# Redesigning a minibinder for serine acetyltransferase

The target is serine acetyltransferase from Bacillales: MMKLFKTDWKANLKNPQTIMALFTYRFGNWVYYRVKSGLIRKPLWLLYRIMDVLFVRIVASGELHAEAQIGDALHLPHGLNGIIISPKAVIGNNATIFHQVTIGGRNNLGEPVIGDRAFIGVGSKILGPVTLGNDVNIGAMSVVVKDVPDNASAVGIPARNILRDEPKPENTR

The starting binder is: DDDDEDESYRNLRRWLPRLIDRLERFFLRRFGGRGSRLIRRIFRVVRAFSDHFFRFLRREFRQ

Every structure and binding outcome here is predicted rather than measured.

## Trial 1: L12D+L16M

The starting binder is the first template, the best design so far. Its L12 touches target W9 and P16, and its L16 touches target M20 and F55. Is the predicted effect of L12D+L16M on affinity enhancing, neutral or detrimental?

Strongly detrimental. No reliable bound arrangement emerges. Burying a charged aspartate among nonpolar groups is a likely cause, though L16M may contribute.

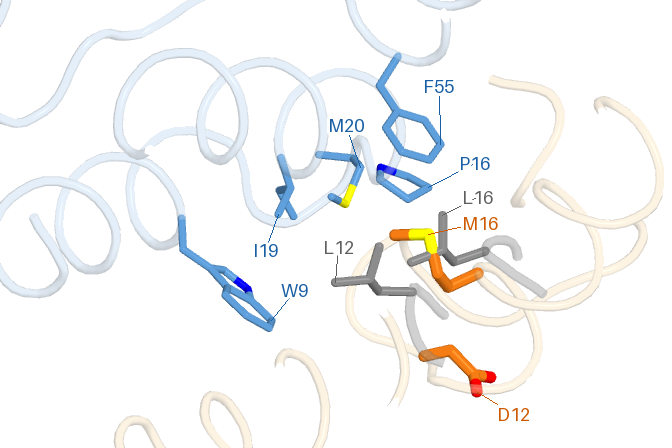
L12D+L16M laid onto the template's pose, with old side chains gray, new ones orange, and target W9, P16, M20 and F55 blue. Each close-up shows one of several predicted models, with close polar atoms joined by dashes; a bond that most other predictions lack is treated as absent in the text.

## Trial 2: L16H+L23M+I42L

Binder L16 meets target M20 and F55, binder L23 meets target L54 and V59, and binder I42 grazes target I50. Is L16H+L23M+I42L predicted to bind less or more avidly than the template?

Far less avidly. The new residues keep those partners, while binder V46 loses target L54. Contacts explain little here, but polar histidine may suit this greasy patch poorly.

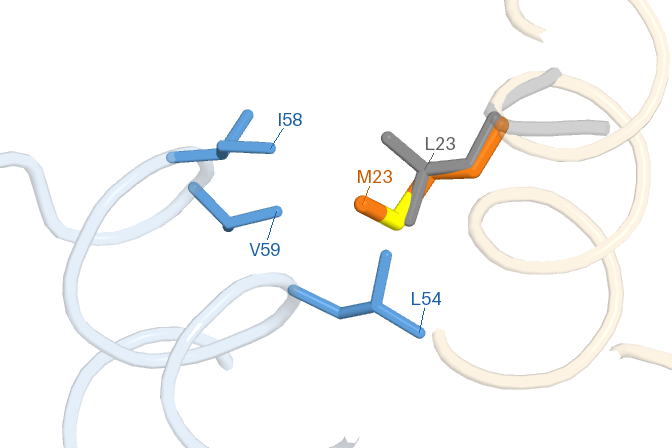
L23M beside target L54, I58 and V59.

## Trial 3: F56H+L57S

In the binder's second helix, F56 rests on target M2 and L57 on target W9. Would F56H+L57S improve predicted binding?

No, it is a large setback, with no convincing complex. Both replacements are more polar, which probably strips hydrophobic cover from those target residues.

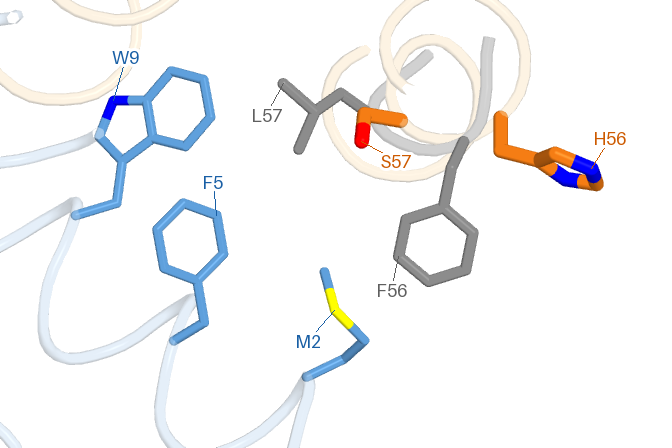
F56H+L57S laid onto the template's pose, near target M2, F5 and W9.

## Trial 4: L16F+F43L+L57Y

Binder L16 contacts target M20 and F55, binder F43 target L54, and binder L57 target W9. Is the prediction for L16F+F43L+L57Y better, worse or a tie?

Much worse. The binder cannot be placed with confidence. Crowding at its position 16 is plausible, but the three changes cannot be separated.

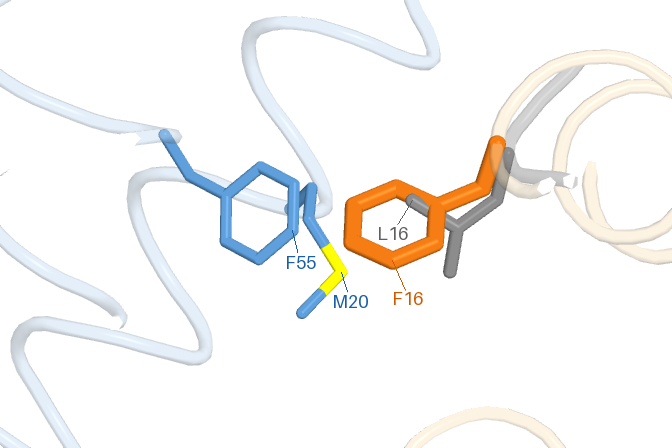
L16F laid onto the template's pose, near target M20 and F55.

## Trial 5: F53L

Binder F53 lies against target F5, M20 and F23. Is F53L expected to enhance affinity, reduce it or be neutral?

Neutral, so the template stays. Leucine keeps target M20 and F23 but loses F5, while binder I42 gains target I50 and binder F49 gains target F27. A smaller hydrophobic side chain seems sufficient.

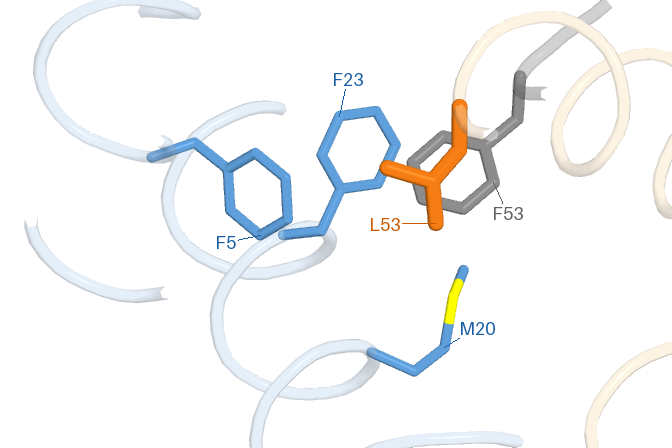
F53L beside target F5, M20 and F23.

## Trial 6: F61L

Near the binder's C-terminus, F61 touches target K6 and W9. Should we expect F61L to bind less or more avidly?

More avidly, and it becomes the template. Leucine keeps only target W9. Binder L12, V46 and F49 gain target I19, M51 and M20 respectively, although binder Y9 loses target W9 and binder L23 loses target L54. The smaller residue may let both helices settle differently.

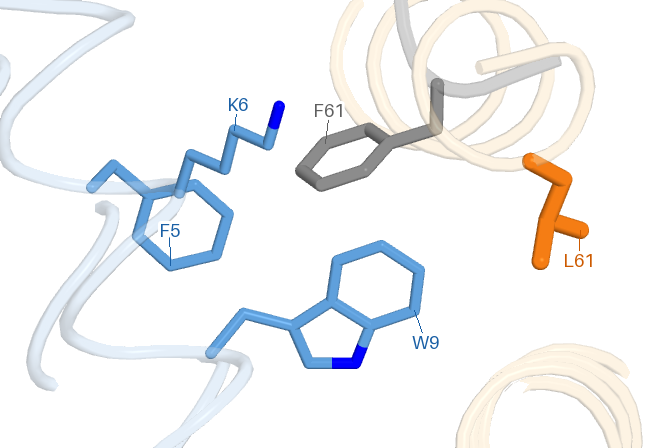
F61L beside target F5, K6 and W9.

## Trial 7: L19T+E60S

Binder L19 sits on target F55 and V59, while binder E60 touches target W9 and forms a salt bridge with target K6. Would L19T+E60S improve modelled binding?

Yes, an improvement, and both changes join the template. Threonine only brushes the old partners, and serine touches target K6 without the bridge. Binder L23 gains target L54 and F55, and binder F27 gains target I58. That packing may outweigh the losses, though neither change can be credited alone.

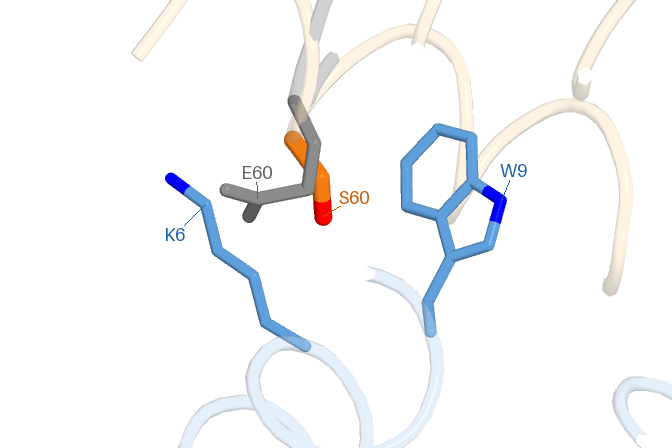
E60S beside target K6 and W9.

## Trial 8: S8N+V46F

Binder S8 hydrogen-bonds to target W9 and the backbone of target L13. Binder V46 nestles against target M51, L54 and F55. Is S8N+V46F predicted to be better, worse or tied?

Much worse. Asparagine bonds instead to the backbone of target K14, phenylalanine lies on target I50 and L54, and binder E5 loses its salt bridge. Either larger residue could be nudging the binder out of place.

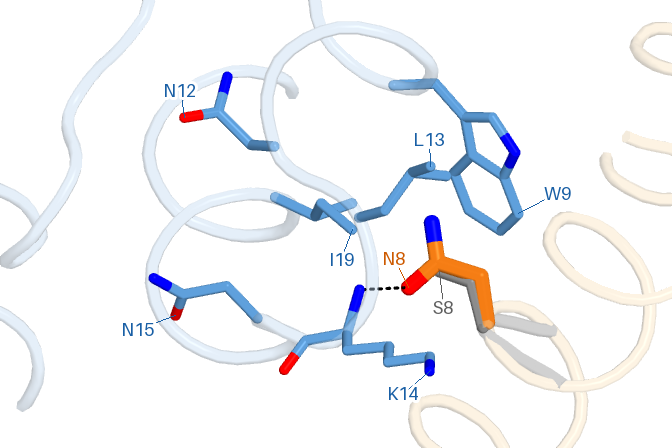
S8N beside target W9, L13 and K14.

## Trial 9: F49I

Binder F49 spans target F23, F27, L47 and M51. Is the computed effect of F49I on affinity enhancing, neutral or detrimental?

Detrimental. Isoleucine reaches only target L47. This hydrophobic patch apparently needs the reach and broad face of the ring.

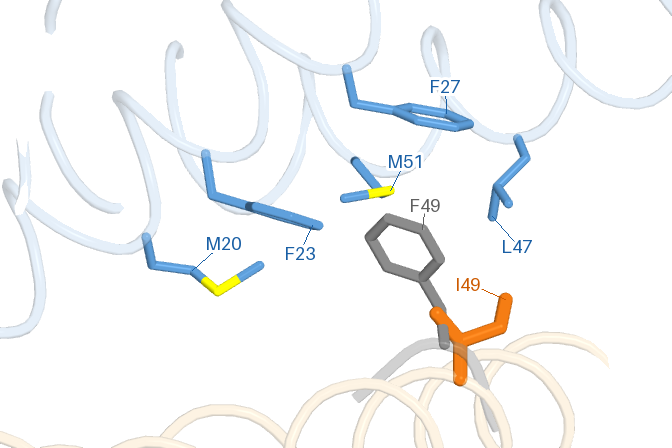
F49I beside target F23, F27, L47 and M51.

## Trial 10: L12F+L57A+L61F

Binder L12 touches target P16 and I19, binder L57 target F5 and W9, and binder L61 target W9. Is L12F+L57A+L61F predicted to bind less or more avidly?

About equally avidly, so the template stays. Alanine gives up nearly all contact, but binder F12 adds target W9 and M20, and binder F61 adds target K6. Gains and losses may cancel.

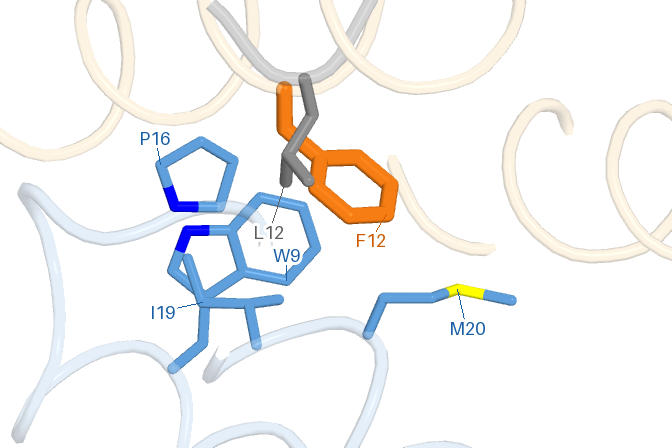
L12F beside target W9, P16, I19 and M20.

## Trial 11: L57F

Binder L57 leans on target F5 and W9. Would swapping the template for the L57F variant improve predicted binding?

No, it is a lateral move and is not kept. The ring has the same partners while some packing elsewhere is lost, so extra bulk alone seems to offer little.

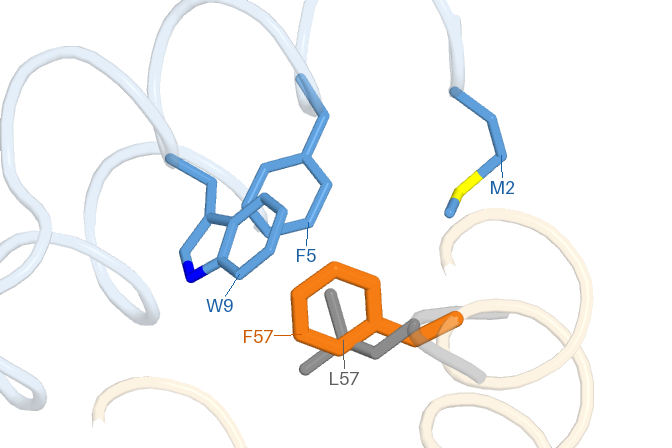
L57F beside target M2, F5 and W9.

## Trial 12: E5D

Binder E5 forms a salt bridge with target K10. Is the prediction for E5D better, worse or a tie?

A tie, leaving the template unchanged. Aspartate keeps the bridge and hydrogen-bonds to target W9, while binder S8 trades its bonds to target W9 and L13 for one to the backbone of target K14. This looks like an even exchange.

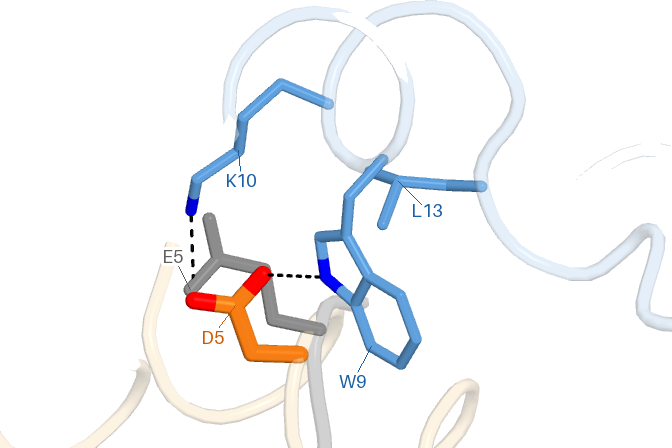
E5D beside target W9, K10 and L13.

## Trial 13: I20M+F53M+L61V

Binder I20 meets target F55, binder F53 target F5, M20 and F23, and binder L61 target W9. Is I20M+F53M+L61V enhancing, neutral or detrimental for predicted affinity?

Neutral, and it is not adopted. Binder M20 keeps target F55, binder M53 touches target M2 and F23, and valine shifts to target K6. Staying hydrophobic probably makes these changes tolerable.

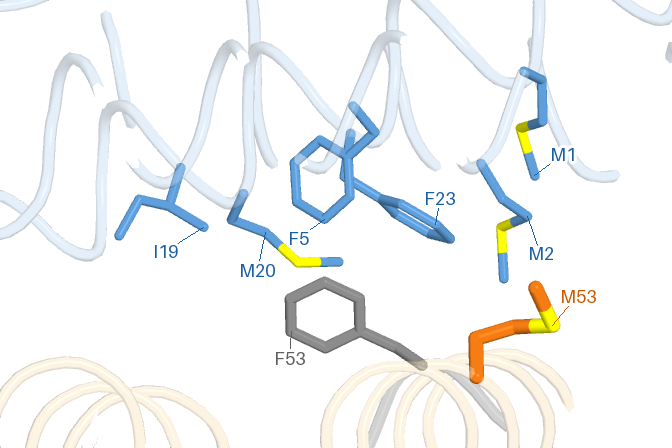
F53M beside target M2, F5, M20 and F23.

## Trial 14: W15R+L57Q

Binder W15 covers target P16, Q17, M20 and V59, and binder L57 touches target F5 and W9. Is W15R+L57Q expected to bind less or more avidly?

Far less avidly, with no dependable placement on the target. Charged and polar groups probably suit these largely nonpolar sites badly, though their separate effects are unknown.

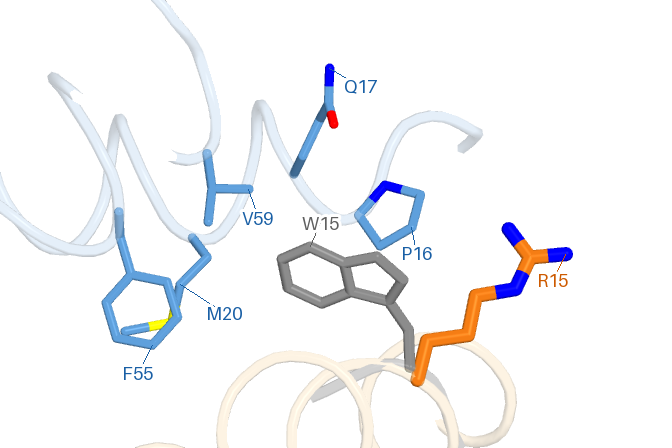
W15R laid onto the template's pose, near target P16, Q17, M20 and V59.

## Trial 15: E5R+F53L+Q63N

Binder E5 pairs with target K10, binder F53 contacts target F5, M20 and F23, and the binder's terminal Q63 skims target K6. Would E5R+F53L+Q63N improve modelled binding?

No, it is a sideways step, and the template stays. Arginine sits near the like charges of target K6 and K10 but lies against target W9 and L13, which may compensate. Leucine keeps the old partners, and asparagine makes no lasting contact.

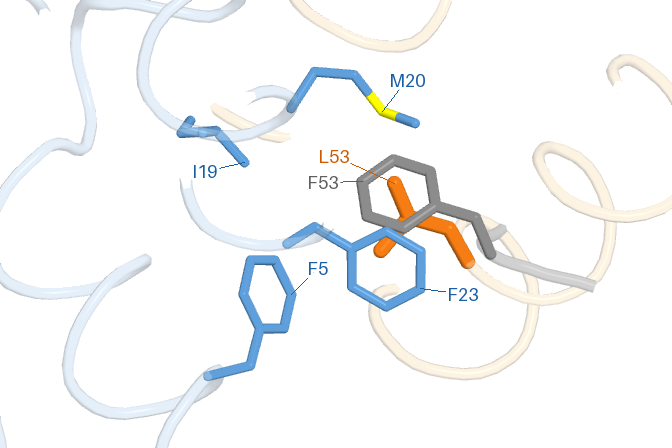
F53L beside target F5, I19, M20 and F23.

## Trial 16: E5D+S8A+L57F

Binder E5 pairs with target K10, binder S8 hydrogen-bonds to target W9 and L13, and binder L57 touches target F5 and W9. Is E5D+S8A+L57F predicted to be better, worse or tied?

Better, and it becomes the template. Aspartate keeps the bridge and bonds to target W9, alanine rests on target W9 and L13, and phenylalanine reaches target M2, F5, K6 and W9. E5D and L57F each tie alone, so the gain points to S8A or the combination. With aspartate bonding to target W9, serine's hydroxyl may be dispensable.

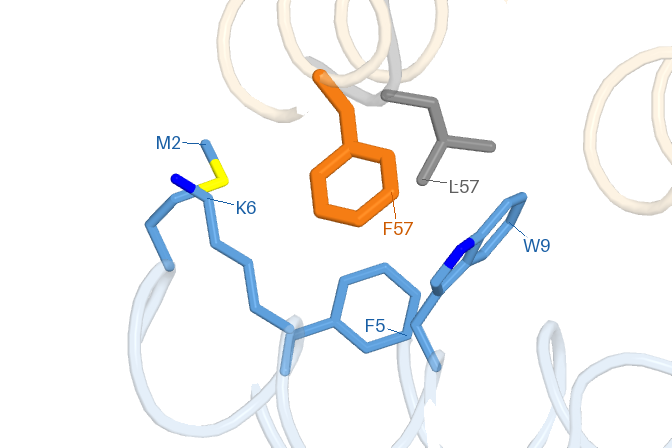
L57F beside target M2, F5, K6 and W9.

## The resulting design

The best design carries E5D+S8A+L19T+L57F+E60S+F61L and is predicted to bind far better than the start, with a confidently modelled interface: DDDDDDEAYRNLRRWLPRTIDRLERFFLRRFGGRGSRLIRRIFRVVRAFSDHFFRFFRRSLRQ

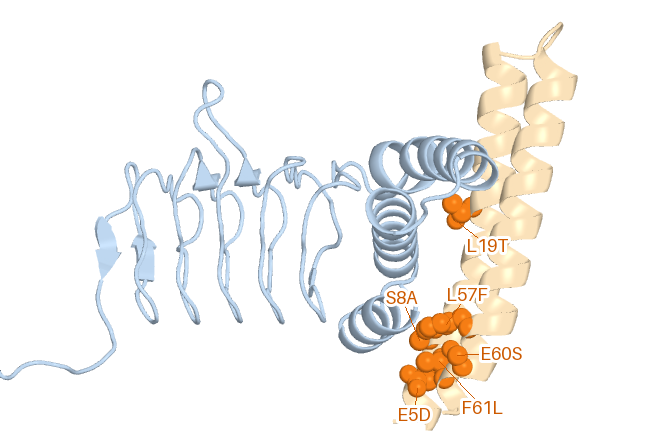
The final complex, with the target pale blue, the binder pale orange and side chains that differ from the start as orange spheres.

## What this target wants

The predictions favor a broad hydrophobic face across both binder helices. On the first, binder L12, W15 and L16 cover the area around target P16, M20 and F55, while binder L23 and F27 cover target L54, I58 and V59. On the second, binder position 49 prefers phenylalanine to isoleucine, and position 53 accepts phenylalanine, leucine or methionine.

Around target W9, the favored binder has D5, A8 and F57 together, with leucine rather than phenylalanine at 61. Small polar residues at binder positions 19 and 60 do well as a pair, and salt bridges to target K6 and K10 appear optional.

Besides F49I, the predictions disfavor designs with charge at binder position 12 or 15, replacements for L16, polar groups at 56 or 57, or added bulk at 8 and 46 together. Those warnings come from combined changes, so each position's share remains uncertain.